Side-chain recognition between a minibinder and a bacterial DUF1851 protein

The starting design was a 64-residue minibinder that laid two helices against a bacterial DUF1851 domain-containing protein. All structures and outcomes described here were computed, and none was measured in an experiment.

Target sequence: MTTLADSTDFSKAHKRQRTYKACPPELIAKYRGRLPDVLVNTWEASGFQEFSDGFLWTVNPDELREVAADFPNNFQTEFIDVIFRTAFGDLIVSHKGKLYHLSAVTMRSDSLPDRLEHVLALHFGQKRFLDAIFFLNMFKKGLKRLGAPAEDEVYALVPAPAMGGDITADNLEKAKLRVYLNFLAQLQSKD

Starting design: DDIDEELNNFLKSALIVIKHDDDDDDDYEDEVIDEFVDFFGESYNIDKDDLKKIVEEKVEKLKQ

Structure prediction before any mutation:
């Protein structure tokens, strides 16, 4: 069975990994055939994982659906599957067979390649893409100063860029994932 | 049509990477383009020289 670990570029980029939560069989049954096999196989073999000291996480797709729905988008809520999140709270969304990146740093929403194996090899597998799109260099600085984020934590930018804050490692603070993302969504989507 | 849409999805990411350096170093841009062309060309079995011309044109258009 092919898993995330079988992507050479992904594995080279993310040499440290650990299971942080077991995946219940009912989630395997729910998402088999709905999400890419490489992802569901990985949940079955290794549960939900944390990569690169908390930089990248696989997540239960049900847990952040409502948060993703509150960001400005054209998604139908019931079809939002959040499949990864980053240390900064970026979300990778599968929606009706298409993949999207919702950045918590830039607040951009961008289409990704449709095939997850391409995203693993390029977006998550190449240093240039990790640095430019997912702010890996800023994460490394945050890791050194703040220690690794827990499964319910992010590195928040304080003040948020939407409020005029600079995107710099000096402005990073640990925050609760859901609190921070709900705050960002309110800044973007409200009246 | 589907391949053209997929190319545009990849290019959005590549353009972010090119602009991230905030440097007019043509070697960096060429390296990113070559890396992308190699990846996309192998993935979709497209002639890399033809693909590179298309990608270079799209990148130049978006820099304007």
């Amino acid at each position: 069975m092919t898993t995330l670990a079988d992507s050479t570029d992904f594995s080279k980029a993310h040499k440290r990994q650990r299971t942080y939560k077991a995946c219940p069989p009912e989630l395997i049954a729910k998402y088999r055939g709905r999400l890419p096999d490489v992802l569901v196989n990985t949940w079955e073999a290794s549960g939900f994982q944390e990569f690169s000291d908390g930089f990248l996480w696989t997540v239960n797709p049900d847990e952040l659906r409502e948060v993703a729905a509150d960001f400005p988008n054209n998604f139908q809520t019931e079809f939002i599957d959040v499949i990864f999140r980053t240390a900064f709270g970026d979300l990778i969304v599968s929606h009706k067979g298409k993949l999207y990146h919702l950045s918590a740093v830039t607040m951009r929403s961008d289409s990704l390649p449709d095939r997850l194996e391409h995203v693993l090899a390029l977006h998550f597998g190449q240093k240039r893409f990790l640095d430019a799109i997912f702010f890996l260099n800023m994460f490394k600085k945050g890791l050194k100063r703040l220690g690794a984020p827990a499964e319910d934590e992010v590195y928040a930018l304080v003040p948020a860029p939407a409020m005029g804050g600079d995107i710099t490692a000096d402005n990073l603070e640990k925050a609760k994932l859901r609190v921070y993302l709900n705050f960002l969504a309110q800044l973007q989507s409200k009246d | 049509d589907d391949i053209d849409e997929e190319l545009n999805n990849f290019l959005k990411s590549a353009l972010i990477v090119i602009k991230h350096d905030d440097d007019d170093d043509d070697d960096y841009e060429d390296e990113v383009i070559d890396e992308f062309v190699d990846f996309f060309g192998e993935s979709y079995n497209i002639d890399k020289d033809d693909l590179k011309k298309i990608v270079e044109e799209k990148v130049e258009k978006l820099k304007q």

On the binder's first helix, F10 rested against target P113, H118 and L122, S13 hydrogen-bonded to target H123, and V17 lay among target R128, F129, A132 and I133. On the second helix, E31 and E35 formed salt bridges with target R128, while F39 and Y44 met target H118. Each candidate was made from the best binder so far, the working design, and compared with it.

1. For the I16->K variant, binding to the target probably deteriorated. Binder I16, on the first helix, had leaned on target I133, and the lysine variant could not be placed reliably. A charged side chain was presumably a poor partner for that hydrocarbon surface. The mutation was dropped.

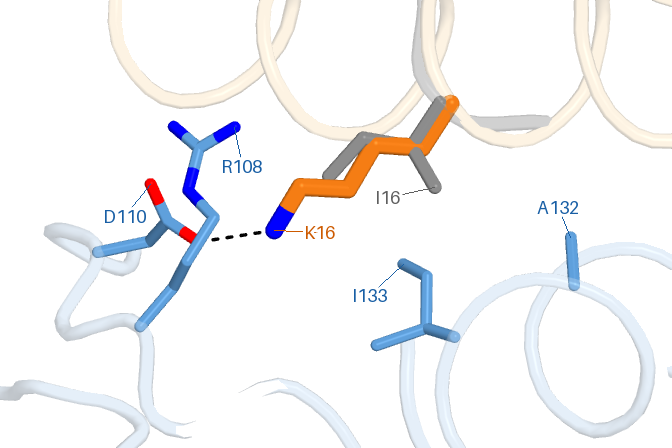
I16->K near target R108, D110, A132 and I133, with the old side chain gray, the new one orange and target residues blue. Throughout, dashed lines are the polar contacts of just the one model drawn; some don't hold up in repeat predictions, and the text doesn't count them.

2. With S13->Q/A14->G/E31->K, predicted binding fell. The mutations removed the serine that bonded to target H123, put helix-weakening glycine beside target F129, and reversed a charge paired with target R128. No dependable arrangement emerged, and the loss could not be assigned to any one change.

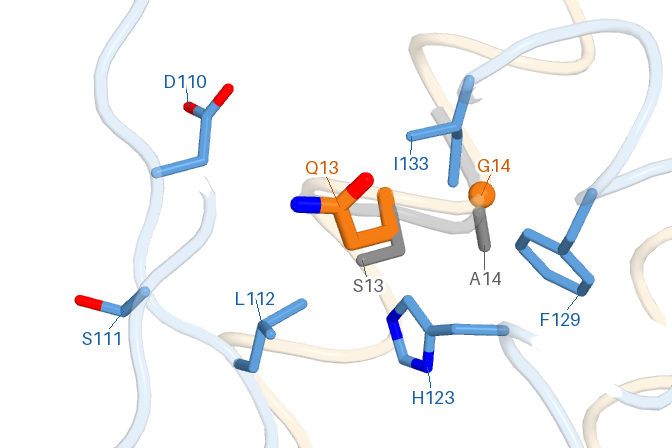
S13->Q/A14->G near target L112, H123, F129 and I133.

3. S13->K, within the binding region, was predicted to disfavor binding. The small serine had fitted against target H123 and F129. Lysine may have been too long for that space, and its charge costly to bury, although its position remained uncertain.

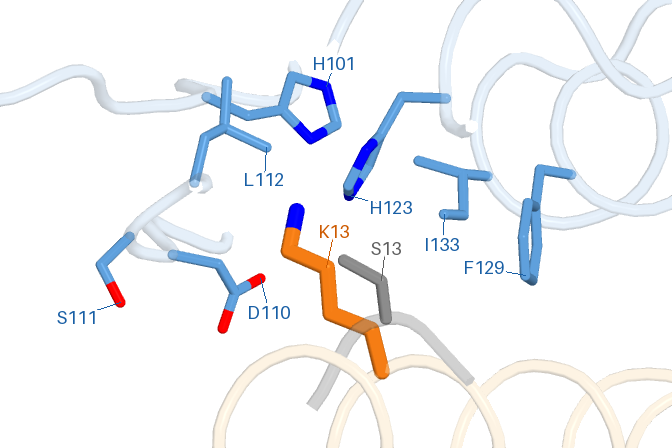
S13->K among target D110, L112, H123, F129 and I133.

4. Per the model, F10->V/E35->S/F39->N probably lowered affinity. Two binder rings that had covered target P113, H118, A121 and L122 were removed, along with a salt bridge to target R128. Smaller side chains plausibly left this surface poorly covered, but the complex was ill defined and the three effects could not be separated.

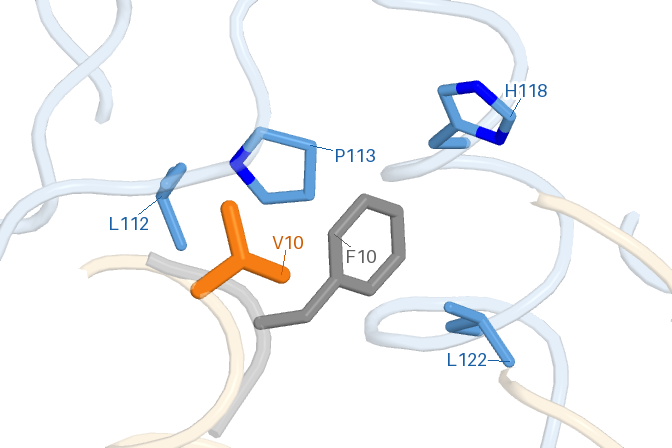
F10->V beside target L112, P113, H118 and L122.

5. E31->R was likely a wash for predicted binding. On the second helix, a salt bridge to target R128 gave way to two neighboring positive charges. Meanwhile binder E35 settled against that arginine and binder Y44 gained a hydrogen bond to target H118, which may have compensated. The working design kept E31.

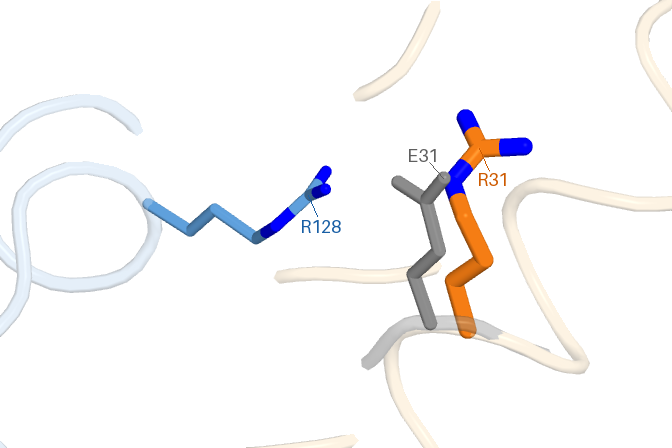
E31->R beside target R128.

6. There was reason to expect that F10->V/V17->T/S43->N made binding weaker. The candidate lost the ring against target P113, H118 and L122, brought a hydroxyl to the largely nonpolar site by target F129, and replaced a serine that only grazed target H118. Poorer hydrophobic contact was a plausible cause, but no trustworthy structure supported it or singled out a mutation.

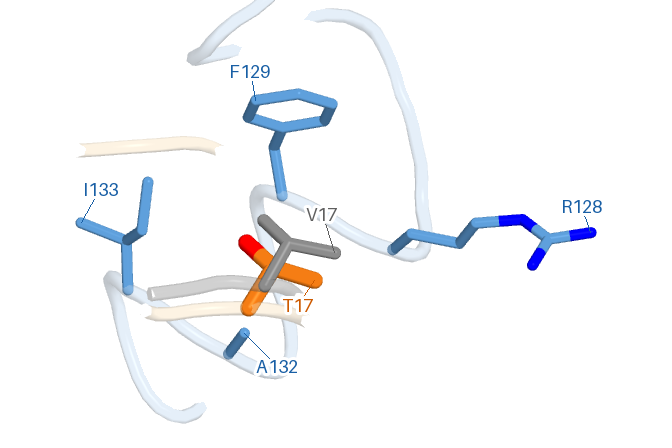
V17->T, laid onto the earlier design's pose, with target R128, F129, A132 and I133.

7. For the N8->D variant, modelled binding probably persisted about unchanged. Binder N8, on the first helix, had no lasting contact with the target, so there may have been little to lose. The variant's placement was uncertain, however, and it was not carried forward.

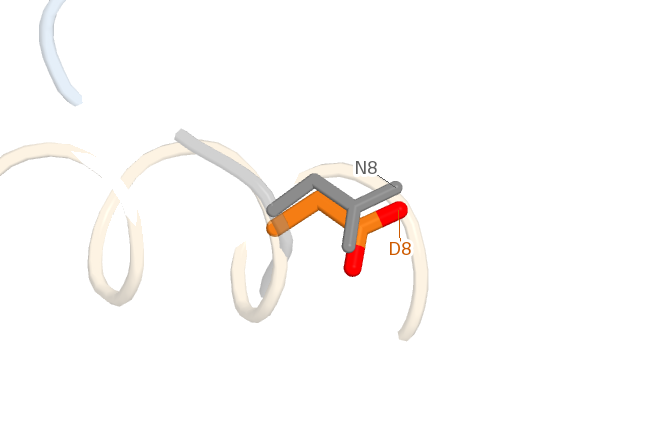
N8->D, with no target residue close enough to be drawn.

8. When E6->F was tried, binding dropped, per the model. Although near the like charge of target D114, this first-helix glutamate had hydrogen-bonded to that residue's backbone and lain against target P113. A phenyl ring cannot make the same bond, a possible explanation in the absence of a clear binding geometry.

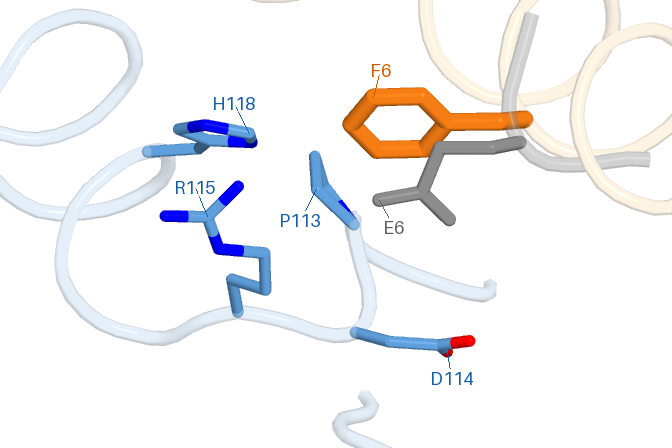
E6->F, laid onto the earlier design's pose, with target P113, D114, R115 and H118.

9. S13->Q on its own was predicted to disfavor binding. Glutamine can form hydrogen bonds, yet the variant found no well-defined fit. As with lysine, the site at target H123 and F129 seemed to need serine's short reach. The starting sequence remained the working design.

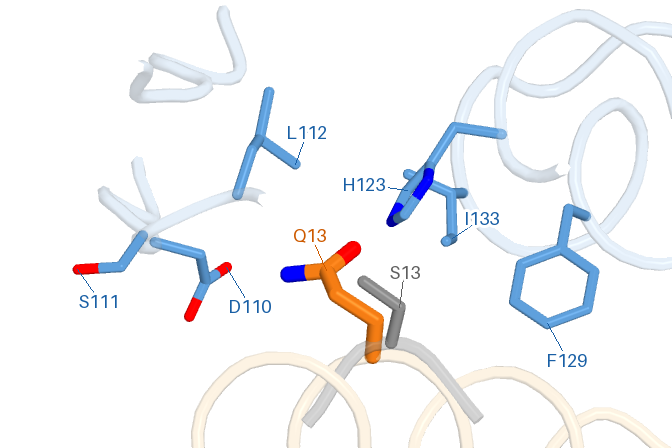
S13->Q among target S111, L112, H123 and F129.

10. Per the model, V17->M probably lowered affinity. Valine had nestled among target R128, F129, A132 and I133, whereas methionine's contacts could not be established. Both are hydrophobic, so the result suggested a preference for a compact shape over a long, flexible one.

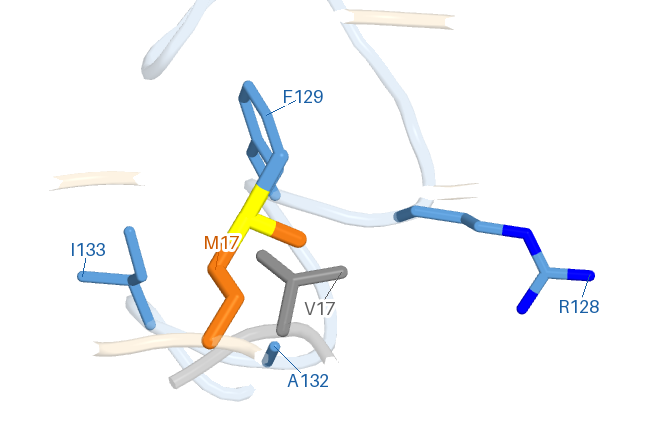
V17->M among target R128, F129, A132 and I133.

11. S43->F was likely a large improvement in predicted binding. Where serine on the second helix had only brushed target H118, phenylalanine pressed against both H118 and A121. Binder F39 gave up target H118 and picked up target D9 and Q126. The new ring apparently covered surface that serine was too small to reach, and this candidate became the working design.

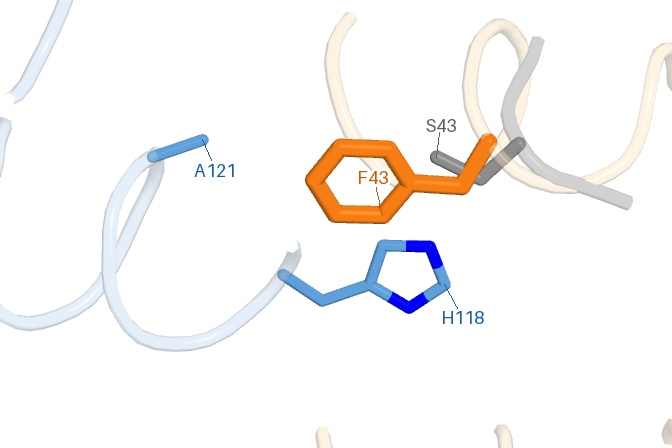
S43->F beside target H118 and A121.

12. There was reason to expect that N9->K made binding much stronger. Asparagine on the first helix had scarcely reached target S111. Lysine stretched along target S111, L112 and P113 and formed a salt bridge with target D114. Its hydrocarbon stem and charged tip both seemed useful, outweighing the nearby positive charge of target K98. The mutation joined F43 in the working design.

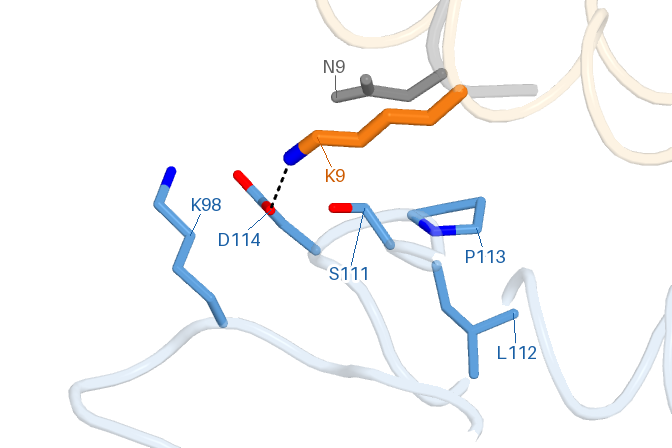
N9->K with target K98, S111, L112, P113 and D114.

13. For the H20->Y/F36->M/F39->V variant, computed binding probably improved. Y20 kept histidine's contact with target A132. On the second helix, M36 skimmed target L122, as phenylalanine had, and also F129, while V39 retained target A121 and L122 but released target D9 and Q126. Binder E6 gained contact with target P113 and hydrogen bonds to target H118 and the R115 backbone. Binder F10 and I16 lost touch with target H123 and I133, respectively. The helices may have reseated, but no single mutation could be credited. All three were carried forward.

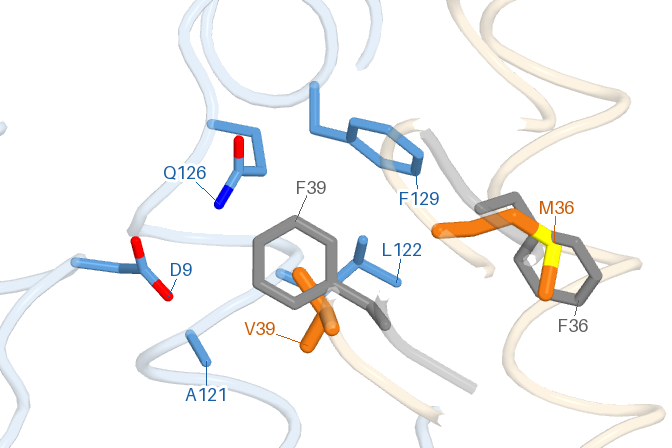
F39->V/F36->M with target D9, A121, L122, Q126 and F129.

14. With F43->Y, binding dropped, per the model. Phenylalanine had lain against target E117, H118 and A121. Tyrosine kept only H118 of these and turned to target R115, forming a hydrogen bond, while binder K12 gained another to target S111. The hydroxyl apparently drew the ring off its seat, at a cost the new bonds did not repay. F43 stayed.

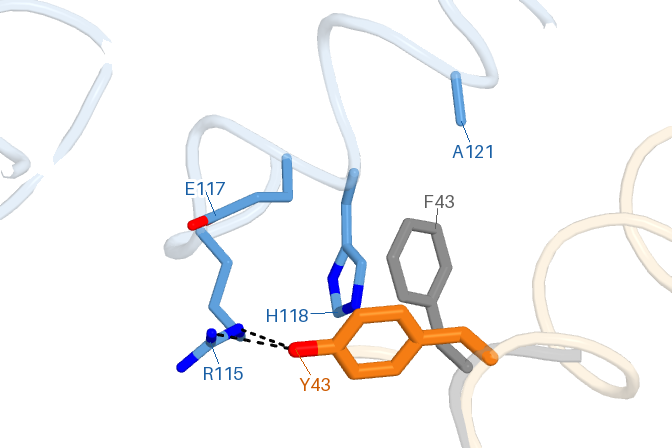
F43->Y with target R115, E117, H118 and A121.

15. S13->F, within the binding region, was predicted to disfavor binding severely. The ring reached target D110, S111, L112, H123 and I133, but the hydrogen bond to H123 and the contact with target F129 disappeared. Binder Y20 gained target D131, whereas binder E6 lost its contact with target P113 and its bonds to target R115 and H118. The bulk probably displaced the first helix, consistent with the losses for lysine and glutamine. Serine was retained.

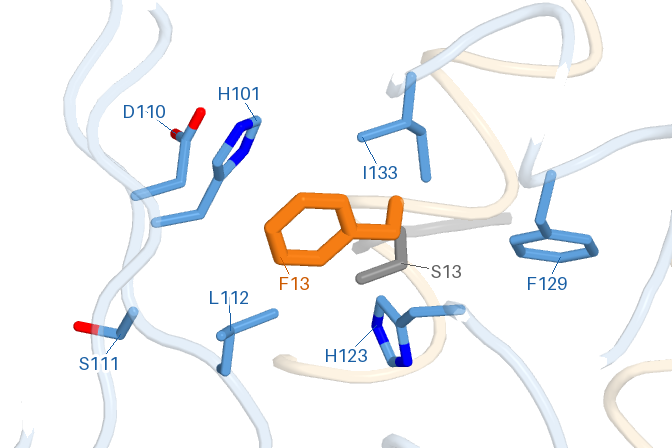
S13->F among target D110, S111, L112, H123, F129 and I133.

The best design overall was candidate 13, which carried N9->K/H20->Y/F36->M/F39->V/S43->F. Its predicted binding was far better than that of the starting design, and its interface was modelled with confidence.

Final design: DDIDEELNKFLKSALIVIKYDDDDDDDYEDEVIDEMVDVFGEFYNIDKDDLKKIVEEKVEKLKQ

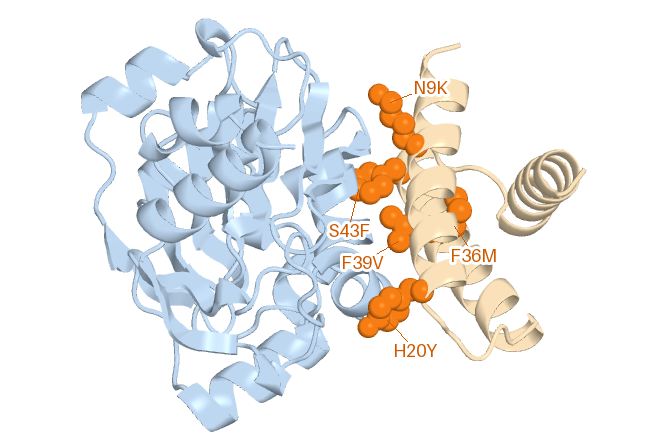
The whole final complex, with the target pale blue, the binder pale orange and the side chains that differ from the start as orange spheres.

On the binder's first helix, the predictions favored a small serine at position 13 bonded to target H123, a compact valine at 17 by target F129, a hydrogen-bonding glutamate at 6 along the target's P113 to R115 loop, and a lysine at 9 paired with target D114. Binder F10 covered target P113, H118 and L122, although it was never mutated alone.

On the second helix, they favored phenylalanine at 43 against target H118 and A121. Valine at 39 was favored as part of a set with Y20 and M36. Binder E31 and E35 paired with target R128, though the charge at 31 could be reversed in the starting design with little predicted effect.

The changes to avoid, by these predictions, were larger side chains at binder position 13, methionine at 17, phenylalanine at 6, a hydroxyl on the ring at 43 and, at least in the starting design, lysine at 16. Added size was favored at 9 and 43, where the original residues had hardly reached the target, and disfavored at 13 and 17, where small ones already fitted.